Side-chain replacements in a minibinder against an ArsR-type protein

The target is an HTH arsR-type domain-containing protein from Alphaproteobacteria. Its site is a mostly helical surface of nonpolar and charged side chains, and the binder is a helical miniprotein of 81 residues.

Target sequence: MKLEQAAKQLEALGNPTRLKLYRILVRAGEAGKPVGTLQENLGIAASTLSHHLHRLILTGLVSQERQATTLICRANYPIMRDLVGFLADECCADAASNPAAGEAAA

Starting binder: SKRFQNFVNLIELLIALAKSIKGLKEKKLMLLIAQLVADFLLIYMQKAQAAGKGDFSGLIQRTKENLAEIQRLIDEVEAAQ

Co-folded model of the target and the binder:
């Protein structure tokens, strides 16, 4: 993962509402959540939710799929995995002089 | 397992950093980040273990304990606001 990509994703997550929103989607797994359910869980206006989802979609952290009349939101697990891996590699790189030896790259 | 160990180390670092933050809003933001990372990694480790990639029971238990600590700290910050 490149630094520029990680920075954009962190910027999109640097908001309490978007952190709570993304946590709901992470916990939902592959099933995801309908937009209406997200709105109810967060207790925010539809336009506010749409704005937050758009910020996350632009970075690839969230995807949307239309299933008939329902719009399903999902966390992109591979992208989130890469972001967390980037942070973990930077956090612990010099602790043991042997930073997890390319394990994150595999 | 080194990758998962580094992830758990990251969670514990974020908790330690949150404890050192003086501003309540900034502290809460760090705790919410730690919570998101911990929840994601718990699910990731559980899926990897179910798929036969190894025994991560110790790291899973540490992560559950970290989630409980994070929630306790969030509750404290919200009570102080």
């Amino acid at each position: 993962m490149k630094l520029e990509q990680a920075a954009k994703q962190l910027e999109a997550l640097g908001n309490p509402t978007r952190l709570k929103l993304y946590r709901i989607l992470v916990r939902a797994g592959e099933a995801g959540k309908p937009v209406g359910t997200l709105q109810e869980n967060l207790g925010i206006a539809a336009s506010t939710l749409s704005h937050h989802l758009h910020r996350l979609i632009l970075t690839g952290l969230v995807s949307q799929e239309r299933q008939a009349t329902t719009l399903i939101c999902r966390a992109n697990y591979p992208i989130m995995r890469d972001l967390v891996g980037f942070l973990a590699d930077e956090c612990c790189a010099d602790a043991a002089s042997n930073p997890a030896a390319g394990e994150a790259a595999a | 397992s080194k990758r998962f160990q580094n992830f758990v180390n990251l969670i514990e670092l974020l908790i330690a950093l949150a404890k050192s933050i003086k501003g309540l809003k900034e502290k809460k933001l760090m705790l919410l980040i730690a919570q998101l990372v911990a929840d994601f990694l718990l699910i990731y480790m559980q899926k990897a273990q179910a798929a036969g990639k190894g025994d991560f029971s110790g790291l899973i238990q540490r992560t559950k304990e970290n989630l409980a600590e994070i929630q306790r700290l969030i509750d404290e910050v919200e009570a102080a606001q």

The site's hydrophobic residues include target L10, L13, L19, Y22, V26, M80, V84 and L87, and its charged ones are K20, R23, R27, R81 and D89. All structures here are computed, and every verdict on binding rests on a prediction rather than a measurement. Each step alters the current lead, the best design so far, and is compared with it.

Step 1 makes the replacements L10→V + L36→W, in the binder's first and second helices. The starting design has no reliable placement on the target, so neither leucine has assignable contacts. The pair is predicted to be damaging. The variant cannot be placed either, leaving the cause open.

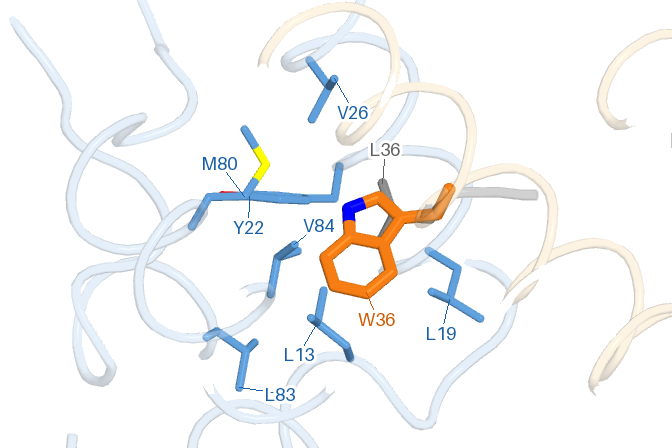
Binder L36→W among target L13, L19, Y22, V26, M80, L83 and V84, with the old side chain gray, the new one orange and target residues blue. Dashes in these pictures mark polar contacts in a single prediction; the text counts only contacts that most of the models share.

Step 2, D39→Y, exchanges a second-helix carboxylate of unknown partners for a neutral aromatic ring. This is predicted to be damaging. Docking remains uncertain, so lost charge cannot be separated from added bulk.

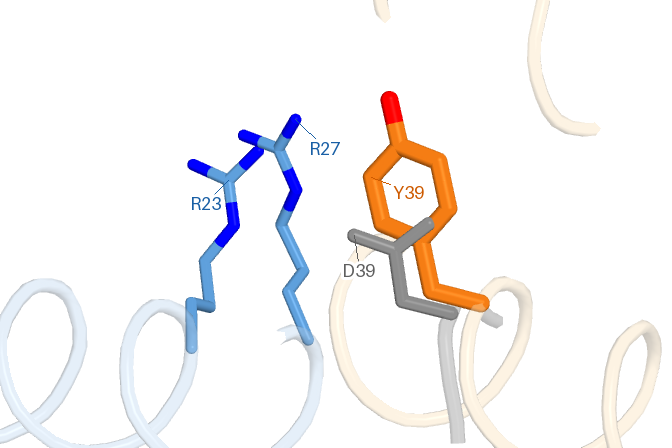
Binder D39→Y beside target R23 and R27.

Step 3, D39→W + Y44→D, in effect swaps an acidic and an aromatic position on the second helix, neither with defined contacts. The prediction is that the swap is damaging, and there is no dependable complex to explain why.

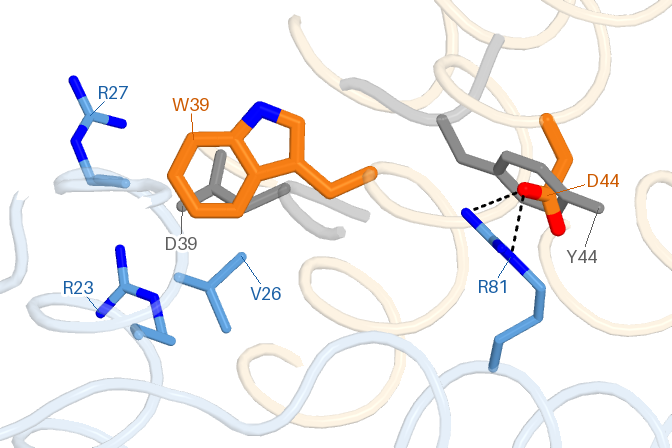
Binder D39→W + Y44→D with target R23, V26, R27 and R81.

In step 4, K2→M + Y44→N removes a charge from the first helix and a ring from the second, their partners likewise unknown. The pair is predicted to be tolerated, but it brings neither a gain nor a settled placement.

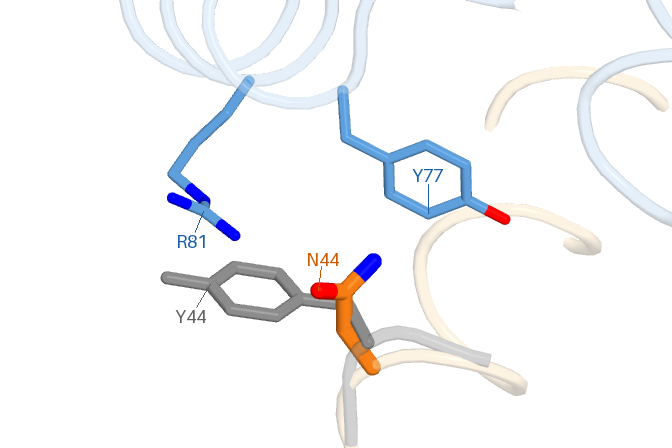
Binder Y44→N near target Y77 and R81.

Step 5, L36→A + L41→M, shortens one second-helix leucine and makes another more flexible. Together the replacements are predicted to be damaging. Lost hydrophobic surface could be responsible, though no trustworthy contacts exist before or after.

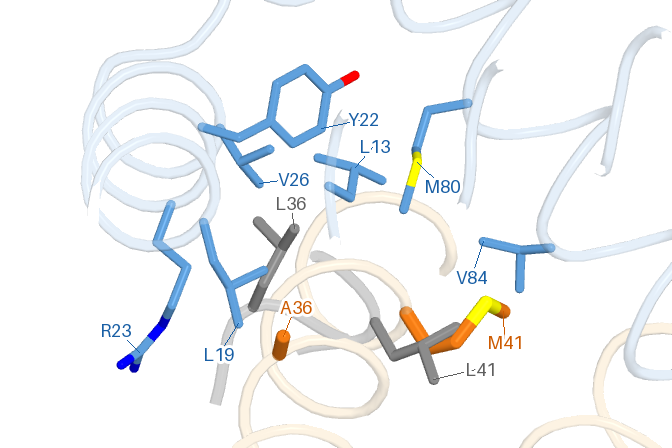
Binder L36→A + L41→M with target L13, L19, Y22, R23, V26, M80 and V84.

Step 6, K2→T + Q35→T, replaces two long polar residues whose contacts are undefined. The predicted effect is damaging. Threonine's branched side chain generally suits helices poorly, which is only a guess at the cause while the complex is unresolved.

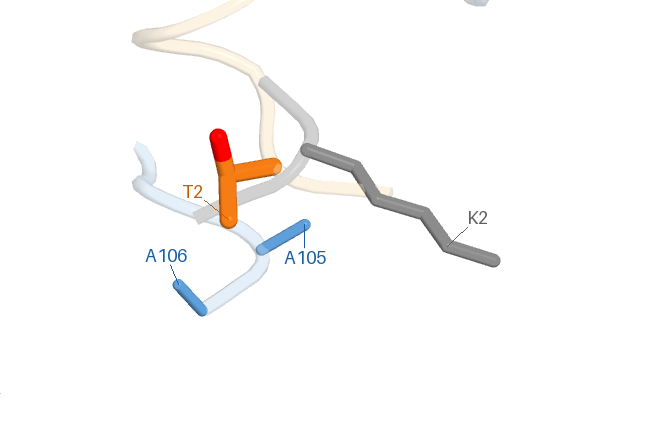
Binder K2→T near target A105 and A106, with the old binder superimposed on the new pose.

Step 7 applies L29→P + D39→T to the second helix, again without known partners. It is predicted to be damaging, and the starting design is still the current lead. Proline may disturb the helix, or the lost charge may matter; the uncertain model cannot say.

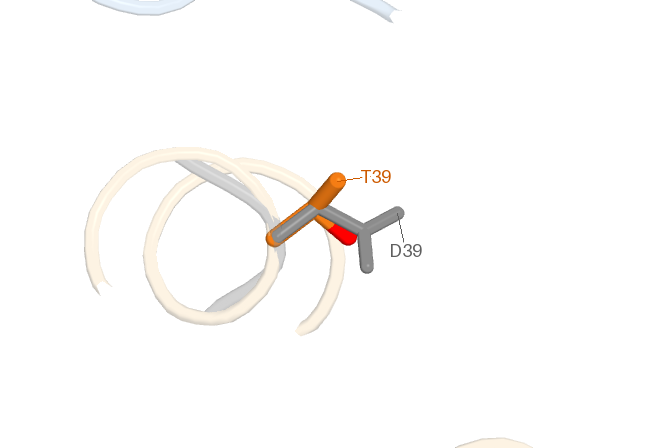
Binder D39→T, with the old binder superimposed on the new pose and no target residue near enough to draw.

Step 8, I33→F, puts an aromatic ring in place of a second-helix isoleucine with no established contacts. This single replacement is predicted to be strongly advantageous, and the variant becomes the current lead. The binder now takes a well-defined position, with F33 against target L10, L19 and L87. The ring probably reaches farther into this leucine cluster than isoleucine can, anchoring the helix.

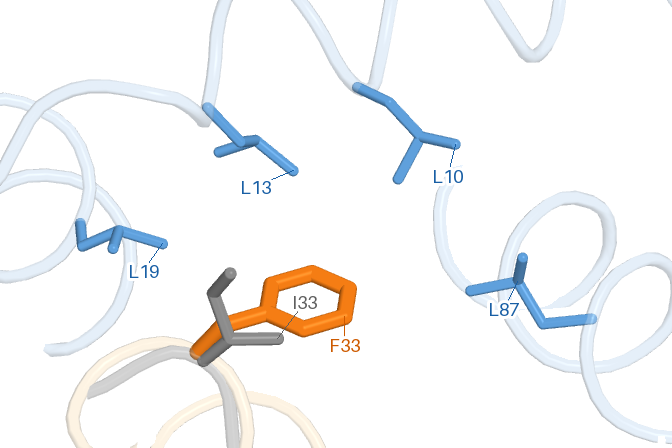
Binder I33→F among target L10, L13, L19 and L87.

Step 9 is Q35→R + Y44→E. In the current lead, Q35 rests against target R23, and Y44 against target R81. The pair is predicted to be tolerated and is not carried forward. Binder E44 forms a salt bridge with R81, while R35 still touches R23 but brings like charges together. A gain and a penalty may cancel, or both may be small.

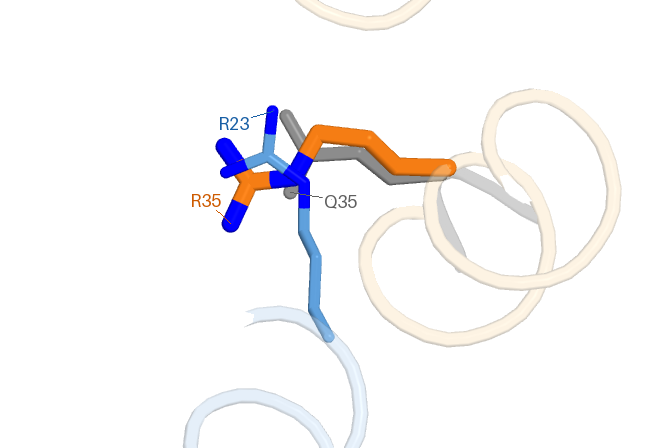
Binder Q35→R beside target R23.

Step 10 makes L10→Y + F40→I. Binder L10 lies against target L87, A88 and C91, while F40 sits among target V26, Y77, M80, R81 and V84. The change is predicted to be severely damaging, and the binder loses its defined position. Isoleucine may fail to fill the ring's space, or tyrosine may crowd the first helix's contact.

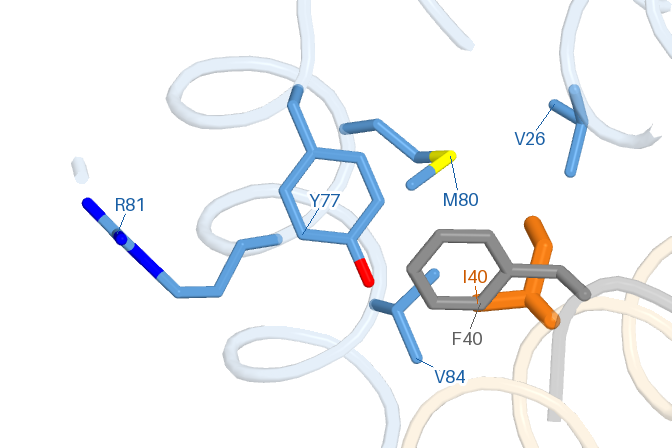
Binder F40→I with target V26, Y77, M80, R81 and V84.

Step 11, K2→Y + F40→M, alters the same phenylalanine and a lysine that touches target A106, at the chain's end. The prediction is again severely damaging, with no reliable docking. Flexible methionine is plausibly a poor substitute for a broad, rigid ring, although the replacement at position 2 may contribute.

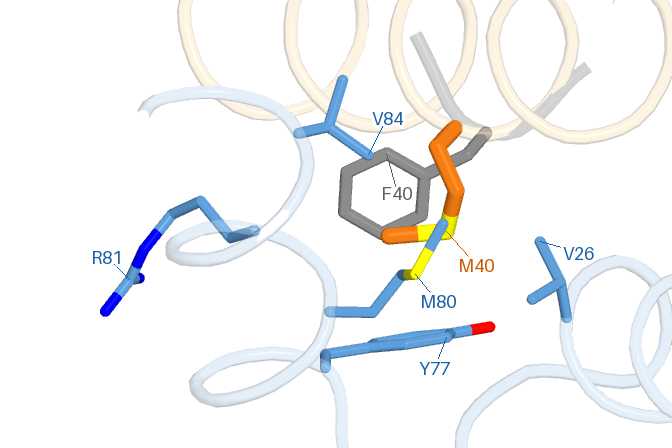
Binder F40→M with target V26, Y77, M80, R81 and V84.

Step 12 is D39→N, at an aspartate that now forms salt bridges with target R23 and R27. On its own, it is predicted to be severely damaging, and the complex becomes uncertain. Because asparagine keeps nearly the same size and shape, the likely cause is the loss of negative charge beside the arginines.

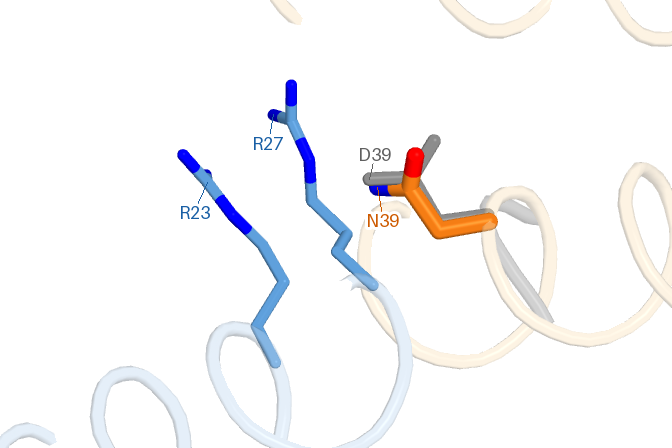
Binder D39→N beside target R23 and R27.

Step 13, Q35→D + F40→H, changes the glutamine against target R23 and the ring lodged near target M80 and V84. The combination is predicted to be severely damaging, leaving no credible placement. An acid might be expected to suit R23, so suspicion falls on the smaller, more polar histidine, though its effect is not isolated.

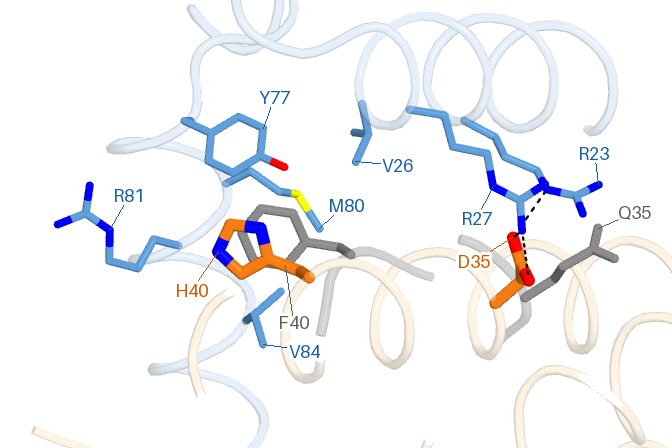
Binder Q35→D + F40→H with target R23, V26, R27, Y77, M80, R81 and V84.

Step 14 combines L10→Y + L36→D. Binder L10 meets the patch around target A88, and L36 nestles among target L13, Y22, R23, V26 and M80. This pair is predicted to be severely damaging, and no new contacts can be trusted. Burying a carboxylate among mostly nonpolar groups is probably costly, but the tyrosine, shared with step 10, could also be at fault.

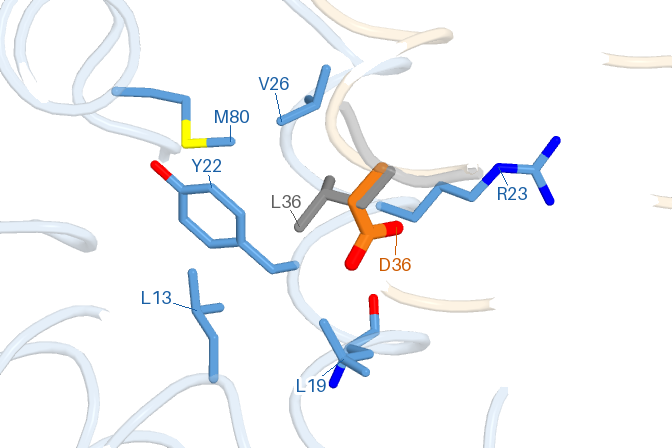
Binder L36→D with target L13, L19, Y22, R23, V26 and M80, the variant superimposed on the earlier design's pose.

Step 15 is F7→Q + L29→Y. Binder F7 covers target V84, G85 and A88, and L29 touches target G14, N15, P16 and L19. The result is predicted to be damaging. Q7 retains only V84, while Y29 hydrogen-bonds to the backbone of target L13 but leaves N15 and P16. Elsewhere, binder N9 gains target C92 and binder L32 loses target L19. The new interactions apparently do not repay the lost packing.

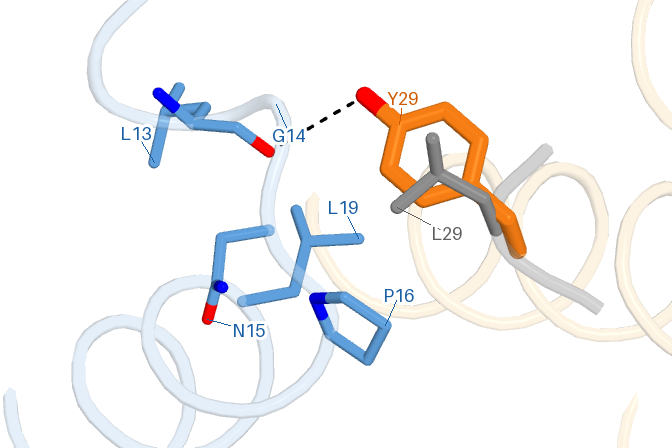
Binder L29→Y with target L13, G14, N15, P16 and L19.

Step 16 makes N6→K + L13→N in the first helix. Binder N6 only grazes target A88, C92 and A105, and binder L13 leans on target C91. Predicted to be advantageous, the pair joins F33 in the current lead. K6 forms a salt bridge with target D89, N13 brushes target C92, and binder L36 slips off target V26. The new charge pair is the likeliest benefit, although neither replacement is tested alone.

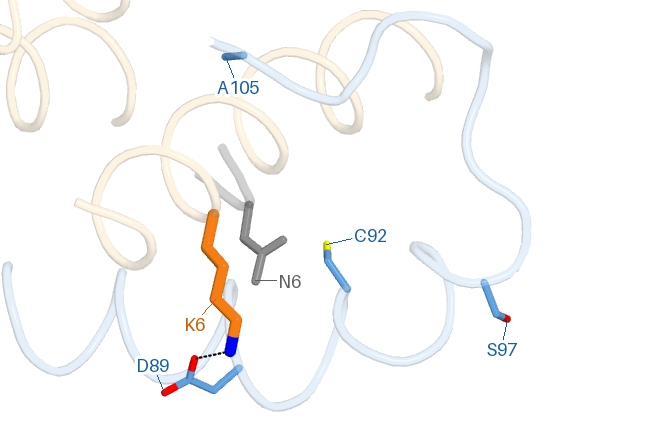
Binder N6→K with target D89, C92, S97 and A105.

Step 17 is F7→M + L41→V. Both old residues touch target V84, with F7 also reaching G85 and A88. The pair is predicted to be advantageous and is carried forward. M7 keeps V84, while V41 scarcely reaches it; binder L36 regains target V26, and binder L29 loses target G14. Less bulk around V84 may let the helices settle better, but the contacts do not clearly explain the gain.

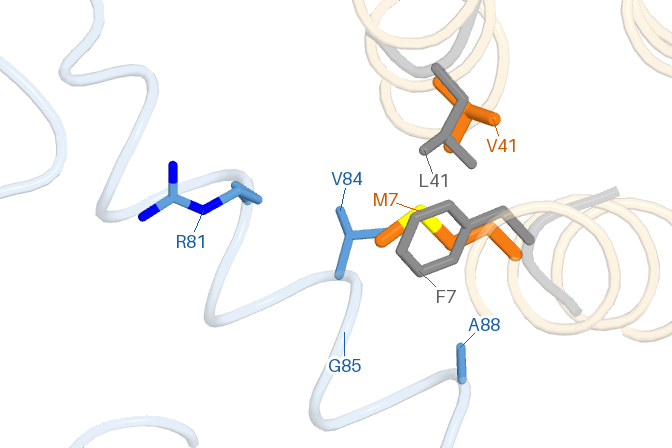
Binder F7→M + L41→V with target R81, V84, G85 and A88.

Step 18, M7→E + K47→N, replaces the methionine on target V84 and a lysine in marginal contact with target Y77. The pair is predicted to be tolerated, leaving the current lead unchanged. E7 still lies on V84, N47 has no persistent partner, and binder I43 picks up target R27. Glutamate's methylene groups may supply much of the packing that methionine does.

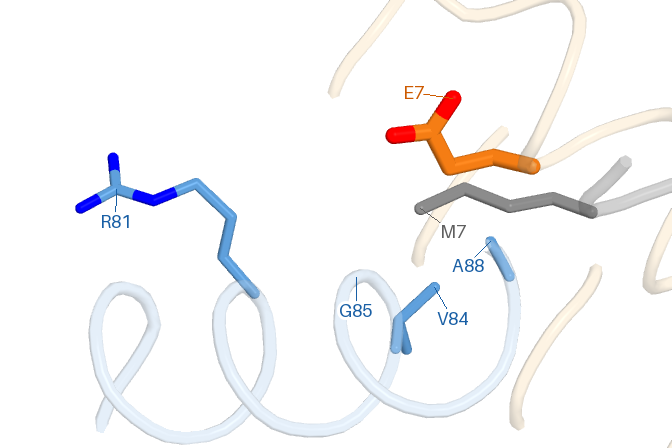
Binder M7→E with target R81, V84, G85 and A88.

Step 19, Y44→W, enlarges the ring resting on target R81. Tryptophan is predicted to be tolerated and is not retained. It lies on the same arginine, while binder L29 recovers target G14 and binder L36 loses target V26. The extra ring area seems to add little here.

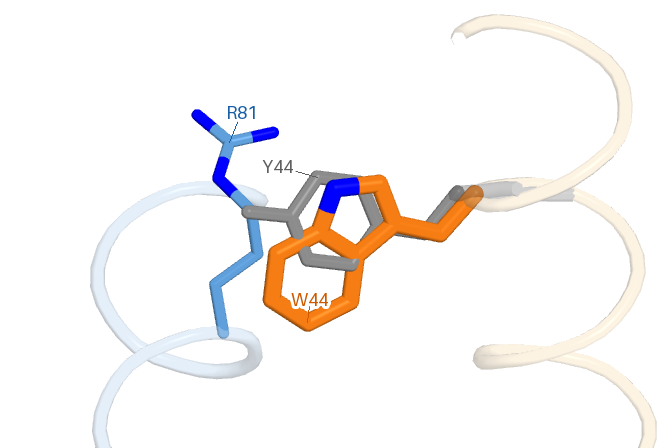
Binder Y44→W beside target R81.

The best design overall is the one from step 17, carrying N6→K + F7→M + L13→N + I33→F + L41→V. Its interface is modelled with confidence, and the combined replacements are predicted to be strongly advantageous over the start.

Final binder: SKRFQKMVNLIENLIALAKSIKGLKEKKLMLLFAQLVADFVLIYMQKAQAAGKGDFSGLIQRTKENLAEIQRLIDEVEAAQ

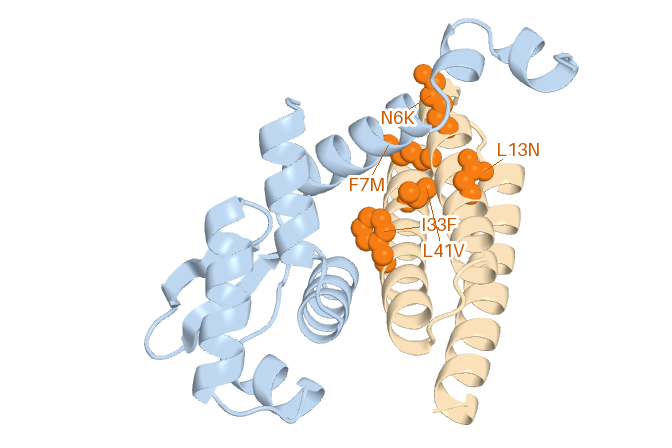
The final complex, with the target pale blue, the binder pale orange and side chains that differ from the start as orange spheres.

Against this target, the predictions favor a hydrophobic stripe along the binder's second helix: phenylalanine at 33 against target L10, L19 and L87, leucine at 36 near target Y22 and M80, and phenylalanine at 40 between target V26 and V84. Beside it, they favor a negative charge at binder 39 to meet target R23 and R27. Single replacements support the choices at 33 and 39, whereas those at 36 and 40 rest on contacts and paired changes.

Paired changes also favor lysine at binder 6 facing target D89, leucine at 10, and modest bulk at 7 and 41 around target V84. Binder position 44 accepts varied side chains. The predictions argue against neutralizing binder D39, giving up the phenyl ring at 40, or making position 36 charged, much smaller or much larger.